Fitting a minibinder to the active site of a glutaredoxin

Two tyrosine rings, a cysteine and a proline, bordered by charged and polar side chains, pose a mixed chemical problem: a binder has to cover nonpolar surface while leaving hydroxyls and charges with partners or access to water. The target that presents this patch is a glutaredoxin from the red algal group Rhodymeniophycidae.

The target sequence: MALSFVSTLGRLPLSPLGLGRSSARCAVRPRWFASSASIVDNAITENNVMVFSASYCPYCRQVKSLFNELDVDHTVWELDERADGDDIKGVLLEKTGQRTVPNVFIGGKHVGGCDDTMALYDGGKLLGMVNA

The starting minibinder, 79 residues long: DRKRELERAFFDQIARFYRAMGLPVPPLPPPGDLTDEHVEMHFSFYEKQGKRLMRRLGASPEAREAFRRMQLLHALVMQ

Co-folded model of the target and the binder:
Amino acid sequence: MALSFVSTLGRLPLSPLGLGRSSARCAVRPRWFASSASIVDNAITENNVMVFSASYCPYCRQVKSLFNELDVDHTVWELDERADGDDIKGVLLEKTGQRTVPNVFIGGKHVGGCDDTMALYDGGKLLGMVNA
Amino acid sequence: DRKRELERAFFDQIARFYRAMGLPVPPLPPPGDLTDEHVEMHFSFYEKQGKRLMRRLGASPEAREAFRRMQLLHALVMQ
């Protein structure tokens, strides 16, 4: 459930029944934040090139085509095809300020959308970032 | 009906533009069942990309006409 606080020094009350014991368990996060934020953070950190996408979006297709043409491995999540897609978009908005897809991360760093990705490519910097 | 027909015509002009530019036609959605948001996103992309392509490669009168018709059809679809 709530992630927790659980790995502290002791195995204290199992049920967070809000014992509200302030018993120095770790900081409390809202449930929706913990699950969706962890999902997004893991996607970004576990994938050198991570593309949050929508399957109908031609901007997203352009970014994916660029990485394919450059033979760059990339992970794509089509948010319109996921049940948690709207939650993921919300986390991305809070994390980056960007509401839109494509939303691209390379090496854990936020690149931005289609225009930002193309600008890195046009400036000769994209592959250096991918290979860093 | 009429909206589906206009959507088909809109995407046909995008295809016609790319052919007139001598470029491969991109994958385009079938007409019908598109939300207004989806249509608007396609227009936004192809208007921006089309202007860029015409500036960089030049455009025949045929390509310019297809582009103009795409803009008109977008306006009609969004009514």

All structures here, and all verdicts on binding, are computed rather than measured.

At the start, the binder leans mainly on its second helix, where His38, Met41, His42, Ser44 and Phe45 cover the target's stretch from Tyr56 to Tyr59. Binder Tyr46 and the loop residue Pro27 meet target Arg61, while binder Lys48 pairs with target Asp115. Each variant is built on and compared with the template, meaning the best design so far. Mutations always refer to the binder, and they carry forward only when a variant becomes the template.

What does p.His38Trp/p.Phe45Tyr do? It is predicted to impair binding. In the template, His38 rests against target Tyr56, and Phe45 against target Pro58, Tyr59 and Gln62. The variant cannot be placed reliably, so its contacts are unknown. Either the bulkier ring at 38 or the added hydroxyl at 45 may fit poorly.

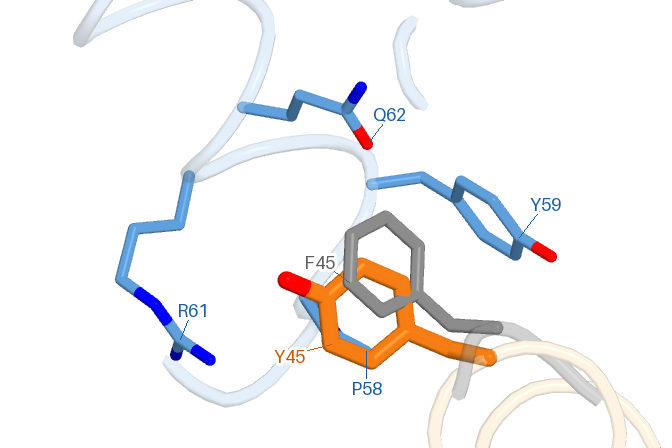
The p.Phe45Tyr site, with the old side chain in gray, the new one in orange, and target Pro58, Tyr59, Arg61 and Gln62 in blue. These views use one predicted model apiece and draw its polar contacts as dashes; a bond that most other predictions lack is treated as absent in the text.

How does another aromatic pair, p.His38Phe/p.Phe45Trp, fare? It is far inferior by the score, and no dependable binding geometry emerges. Tryptophan may be too broad for the space beside target Pro58 and Tyr59, though the loss of histidine's polar ring could also matter.

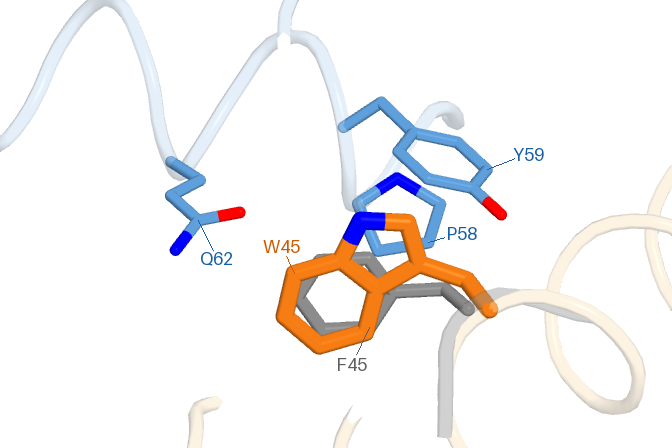
The p.Phe45Trp mutation overlaid on the template's pose, with target Pro58, Tyr59 and Gln62.

What happens with p.Phe45Leu/p.Tyr46Asp? The variant underperforms badly in silico, and its position on the target is uncertain. Two rings go at once, including the tyrosine that hydrogen-bonds to target Arg61. Aspartate complements arginine in charge, but it may be too short to reach.

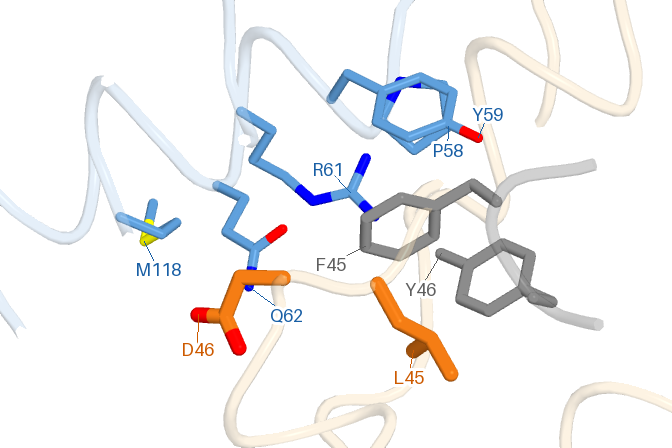
Both mutations of p.Phe45Leu/p.Tyr46Asp on the template's pose, beside target Pro58, Tyr59, Arg61, Gln62 and Met118.

Does the site accept p.Met41Arg/p.Ser44Leu/p.Phe45Leu? This set is predicted to impair binding severely. Met41 normally spans target Tyr56, Cys57, Pro58 and Tyr59, and Ser44 hydrogen-bonds to that last tyrosine. With no trustworthy model of the complex, a buried charge, a missing hydroxyl and a missing ring all remain suspects.

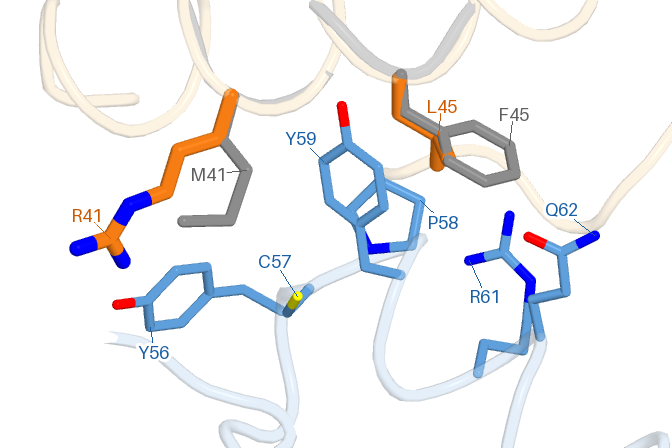
The p.Met41Arg/p.Phe45Leu pair superimposed on the template's pose, with target Tyr56, Cys57, Pro58, Tyr59, Arg61 and Gln62.

What about p.Ala20Met/p.Met41Ser? It is inferior by the score, with no clear docking arrangement. Ala20, in the first helix, has no stable contact to lose. Serine at 41 is the likelier cause, being too small to cover the target surface that methionine does.

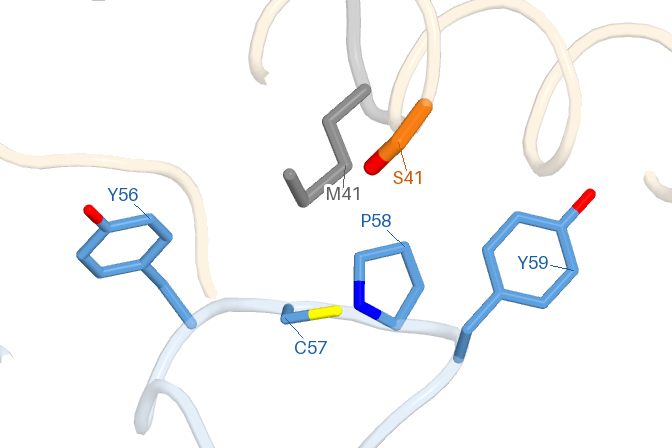
A view of p.Met41Ser against target Tyr56, Cys57, Pro58 and Tyr59.

Can both interface histidines be exchanged, as in p.His38Gln/p.His42Tyr? The pair underperforms in silico. Both histidines lie against target Tyr56, and His42 also meets target Pro58. The new contacts are unresolved, but a flexible amide and a longer ring may upset the fit around that tyrosine.

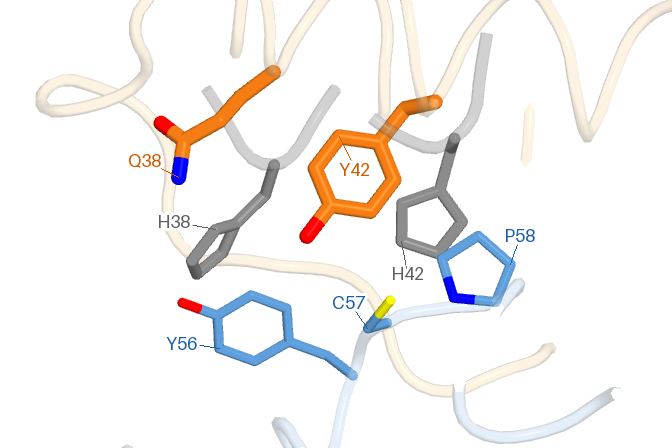
The p.His38Gln/p.His42Tyr sites near target Tyr56, Cys57 and Pro58.

Where does p.Met41Gln/p.His42Trp/p.Ala59Ser land? By the score it is much inferior, and the modelled complex is unreliable. Binder Ala59 is a loop residue without a regular target partner. More plausibly, the trouble comes from a polar amide facing target Cys57 and Pro58, or from a bulky indole beside target Tyr56.

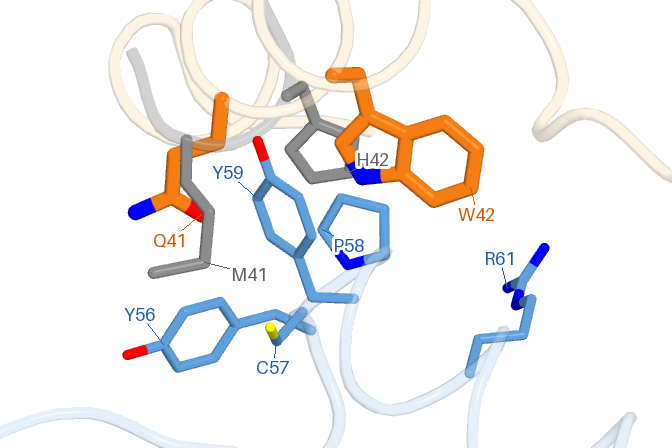
The p.Met41Gln/p.His42Trp pair with target Tyr56, Cys57, Pro58, Tyr59 and Arg61.

What follows from p.Ser44Glu/p.Phe45Met? Binding is predicted to be greatly impaired. Both original residues engage target Tyr59, one through a small hydroxyl and the other through its ring and backbone. A long acid and a flexible thioether may not reproduce that grip, although the variant's placement is too doubtful to tell.

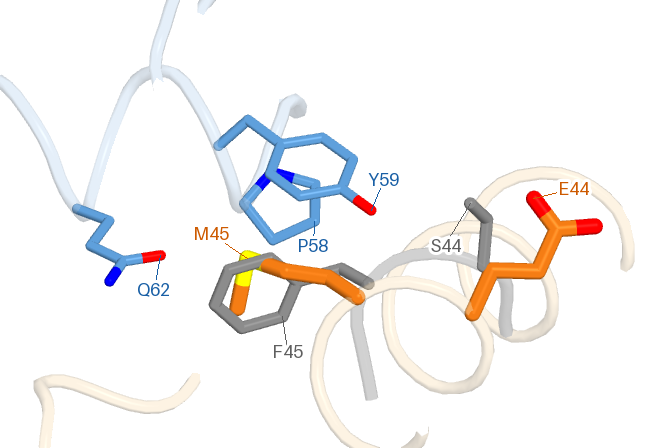
A close-up of p.Ser44Glu/p.Phe45Met with target Pro58, Tyr59 and Gln62.

How does p.Met41Tyr/p.Lys48Asn compare? It underperforms by a wide margin in silico and finds no convincing orientation. A rigid ring may fail to follow the surface as methionine does, and asparagine lacks the charge for the salt bridge to target Asp115.

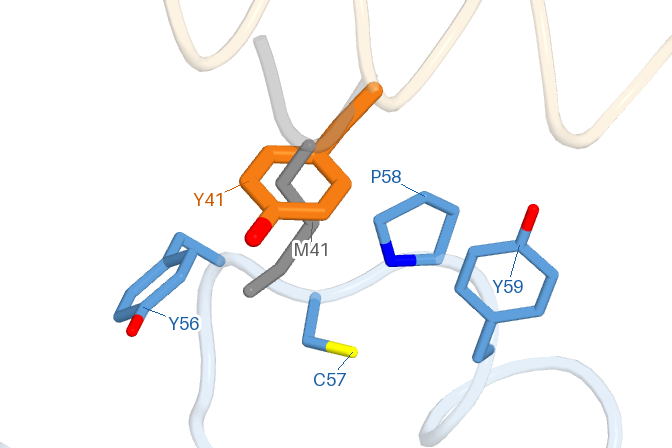
The p.Met41Tyr mutation facing target Tyr56, Cys57, Pro58 and Tyr59.

What is the effect of p.Leu28Ile/p.Phe43Tyr/p.Gln49Glu? The variant is about level by the score, so the template stays. Positions 28 and 43 make no lasting target contact before or after. Position 49 loses a faint touch on target Gln62, and Met41 loses contact with target Pro58, apparently at little net cost.

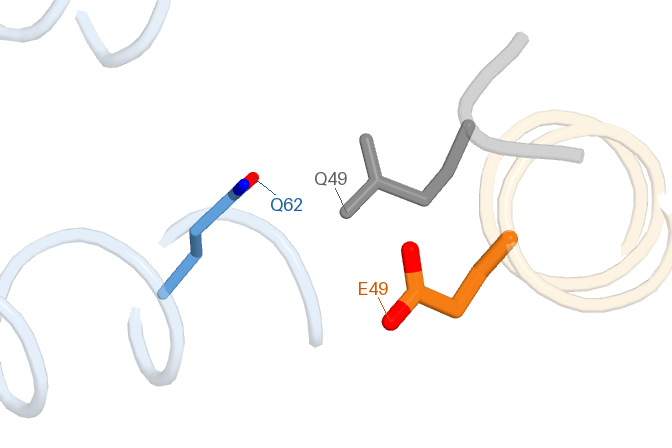
The p.Gln49Glu site and target Gln62.

And what of p.Leu28Ile/p.Pro29Trp/p.Arg55Glu? It is predicted to improve binding greatly, and it becomes the template. Ile28 and Trp29 only graze target Tyr56, where their predecessors have no stable contact, and position 55 stays off the interface. The larger shift is among their neighbours: Pro30 and Pro31 now rest on target Tyr56, and the Pro27 backbone hydrogen-bonds to target Arg61, while His42 leaves target Pro58. The mutations may reshape the loop so that its proline rings meet the aromatic surface, but none can be credited alone.

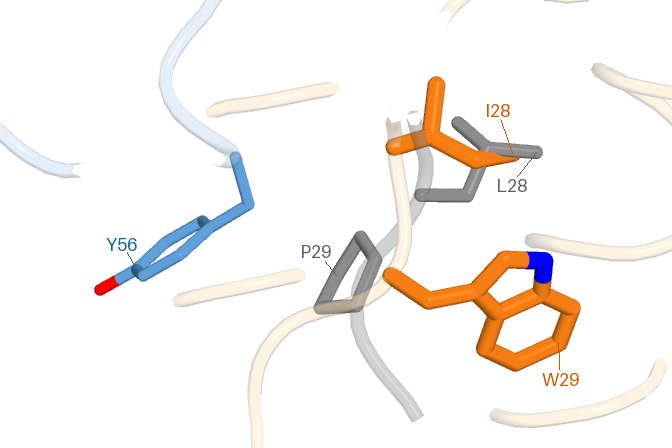
The p.Leu28Ile/p.Pro29Trp pair near target Tyr56, with the old binder overlaid on the new pose.

What does p.Ile28Pro/p.Pro30Phe/p.Phe45Asn do to this template? The result is far inferior by the score and cannot be positioned with confidence. It replaces a proline that meets target Tyr56, constrains the backbone at 28, and offers target Pro58 and Tyr59 a small amide in place of a ring. Any of these could contribute.

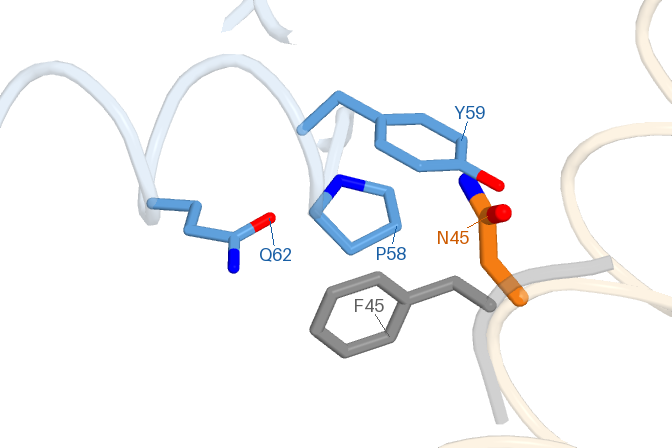
The p.Phe45Asn mutation on the template's pose, with target Pro58, Tyr59 and Gln62.

Is p.Met41Leu/p.Phe45Met/p.Tyr46Glu tolerated? It is predicted to impair binding sharply, leaving the geometry unsettled. Positions 41 and 45 stay hydrophobic, so their shape may matter too. Glutamate could in principle pair with target Arg61, but it lacks the ring that Tyr46 sets against target Pro58 in this template.

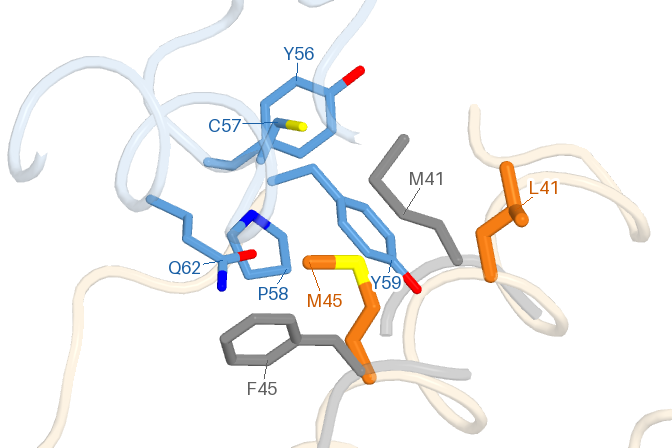
The p.Met41Leu/p.Phe45Met pair overlaid on the template's pose, with target Tyr56, Cys57, Pro58, Tyr59 and Gln62.

How does p.Pro26Arg/p.Phe45His turn out? It underperforms heavily in silico, and its contacts cannot be assigned. Pro26 brushes target Arg61, so arginine there might bring like charges together. Histidine keeps a ring at 45, but a smaller, more polar one that may suit target Pro58 and Tyr59 less well.

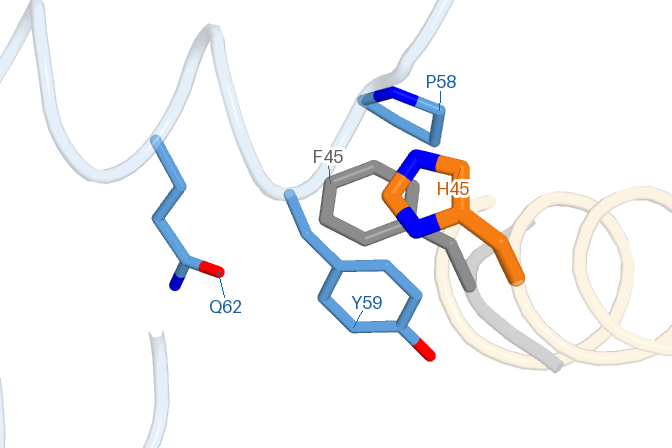
The p.Phe45His site superimposed on the template's pose, beside target Pro58, Tyr59 and Gln62.

Do the conservative swaps p.Asp12Glu/p.Ile28Leu/p.Val77Ile matter? They make the design far inferior by the score. Positions 12 and 77 remain off the interface, position 28 loses its light touch on target Tyr56, and His42 regains target Pro58. These small shifts hardly explain so large a drop. Isoleucine's branching near the backbone may help set the loop's shape.

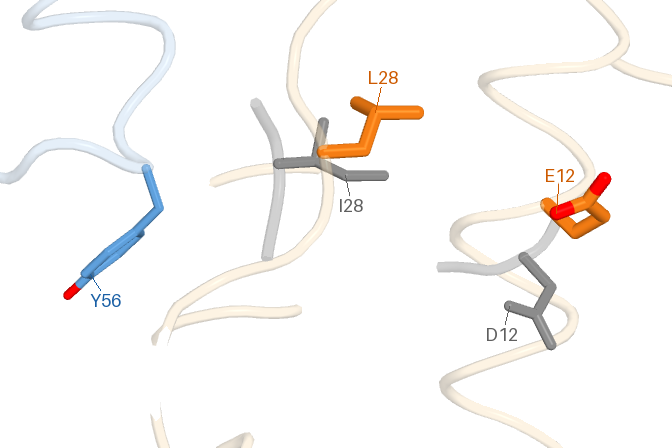
The p.Asp12Glu/p.Ile28Leu mutations, shown with target Tyr56.

What comes of p.Ile28Leu/p.Trp29Pro/p.His38Lys? Predicted binding is strongly impaired. Lys38 still lies against target Tyr56, as histidine does. With the starting loop sequence restored, however, positions 28 to 31 all let go of that tyrosine, and Pro31 also loses a contact with target Asp80. That withdrawal is a plausible cause.

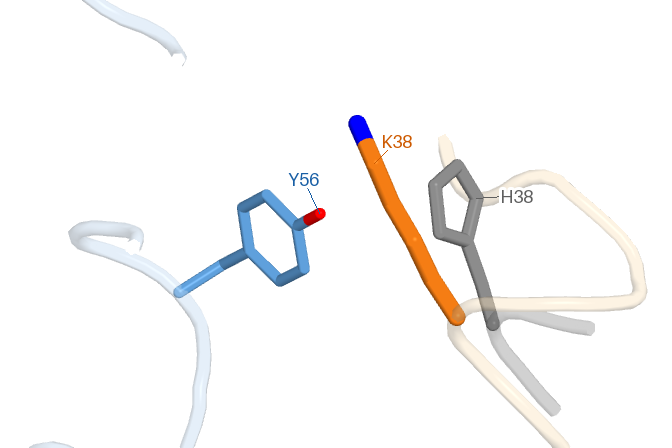
The p.His38Lys mutation beside target Tyr56.

What difference does p.Glu7Lys/p.Phe43Tyr make? The variant outperforms the template in silico and replaces it. Neither position holds a target contact before or after, and the hydrogen bond from the Pro27 backbone to target Arg61 disappears, so contacts do not explain the gain. The charge reversal or the added hydroxyl might act through overall electrostatics or the binder's own fold.

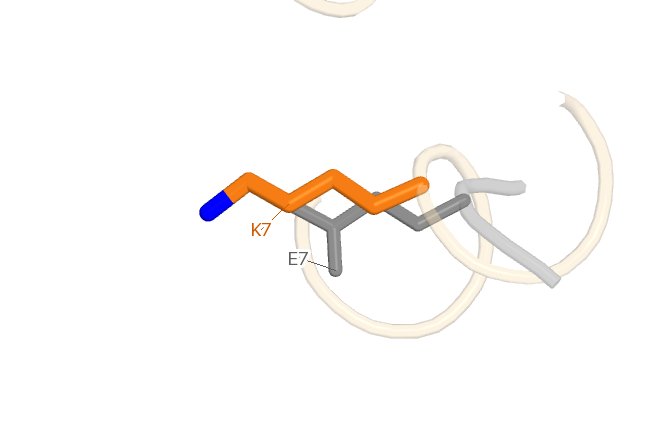
The p.Glu7Lys site, with no target residue near enough to draw.

How does p.Ile28Leu/p.His38Gln perform? It is much inferior by the score. Gln38 keeps the contact with target Tyr56, Trp29 settles against target Ser55 and Tyr56, and His42 regains target Pro58. Yet Pro30 and Pro31 come off target Tyr56, and Pro31 off target Asp80, which suggests that the new contacts cannot make up for those of the prolines.

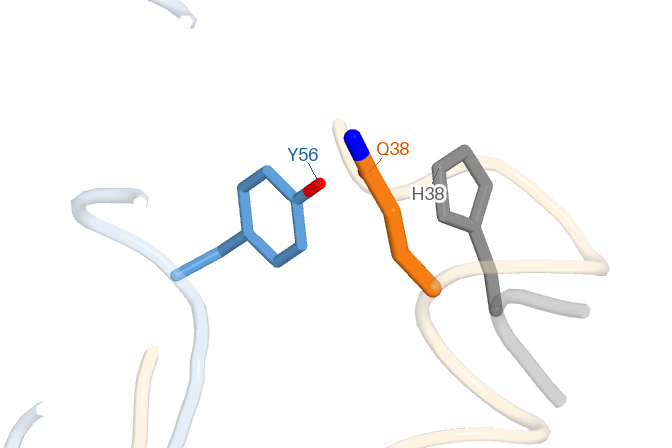
The p.His38Gln mutation next to target Tyr56.

The best design overall is therefore p.Glu7Lys/p.Leu28Ile/p.Pro29Trp/p.Phe43Tyr/p.Arg55Glu. It is far superior to the start by the score, and its interface is modelled with confidence.

Its sequence: DRKRELKRAFFDQIARFYRAMGLPVPPIWPPGDLTDEHVEMHYSFYEKQGKRLMERLGASPEAREAFRRMQLLHALVMQ

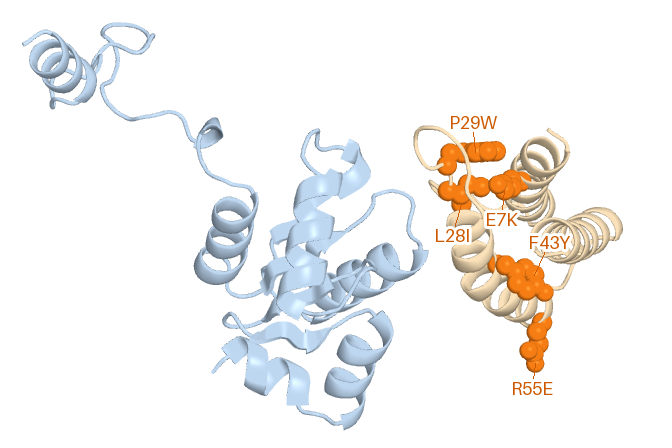
The whole final complex, with the target in pale blue, the binder in pale orange, and side chains that differ from the start as orange spheres.

What the predictions favor is an intact second-helix face with a loop closing in beside it. On the helix, that means flexible, nonpolar Met41 across target Tyr56, Cys57 and Tyr59, and the plain aromatic ring of Phe45 against target Pro58, Tyr59 and Gln62. Small, polar Ser44 hydrogen-bonds to target Tyr59, while Tyr46 offers a ring to target Pro58 and a hydrogen bond to target Arg61. His38 and His42 both meet target Tyr56, with His42 also bonding to its backbone.

In the loop, the predictions favor Pro27 against target Arg61, Pro30 and Pro31 against target Tyr56, and Pro31 reaching target Asp80. Ile28 together with Trp29 appears to support this arrangement. Ile28 brings no gain in the variant that introduces it without Trp29, yet every variant that returns it to leucine falls far behind.

The changes to avoid, by these predictions, are those that pull the loop prolines off target Tyr56, put acids at binder positions 44 or 46, or replace Met41 or Phe45, even with other hydrophobic residues. Because every variant carries several mutations, these preferences are inferences, best supported at positions 41 and 45, where many different replacements all accompany weaker predicted binding.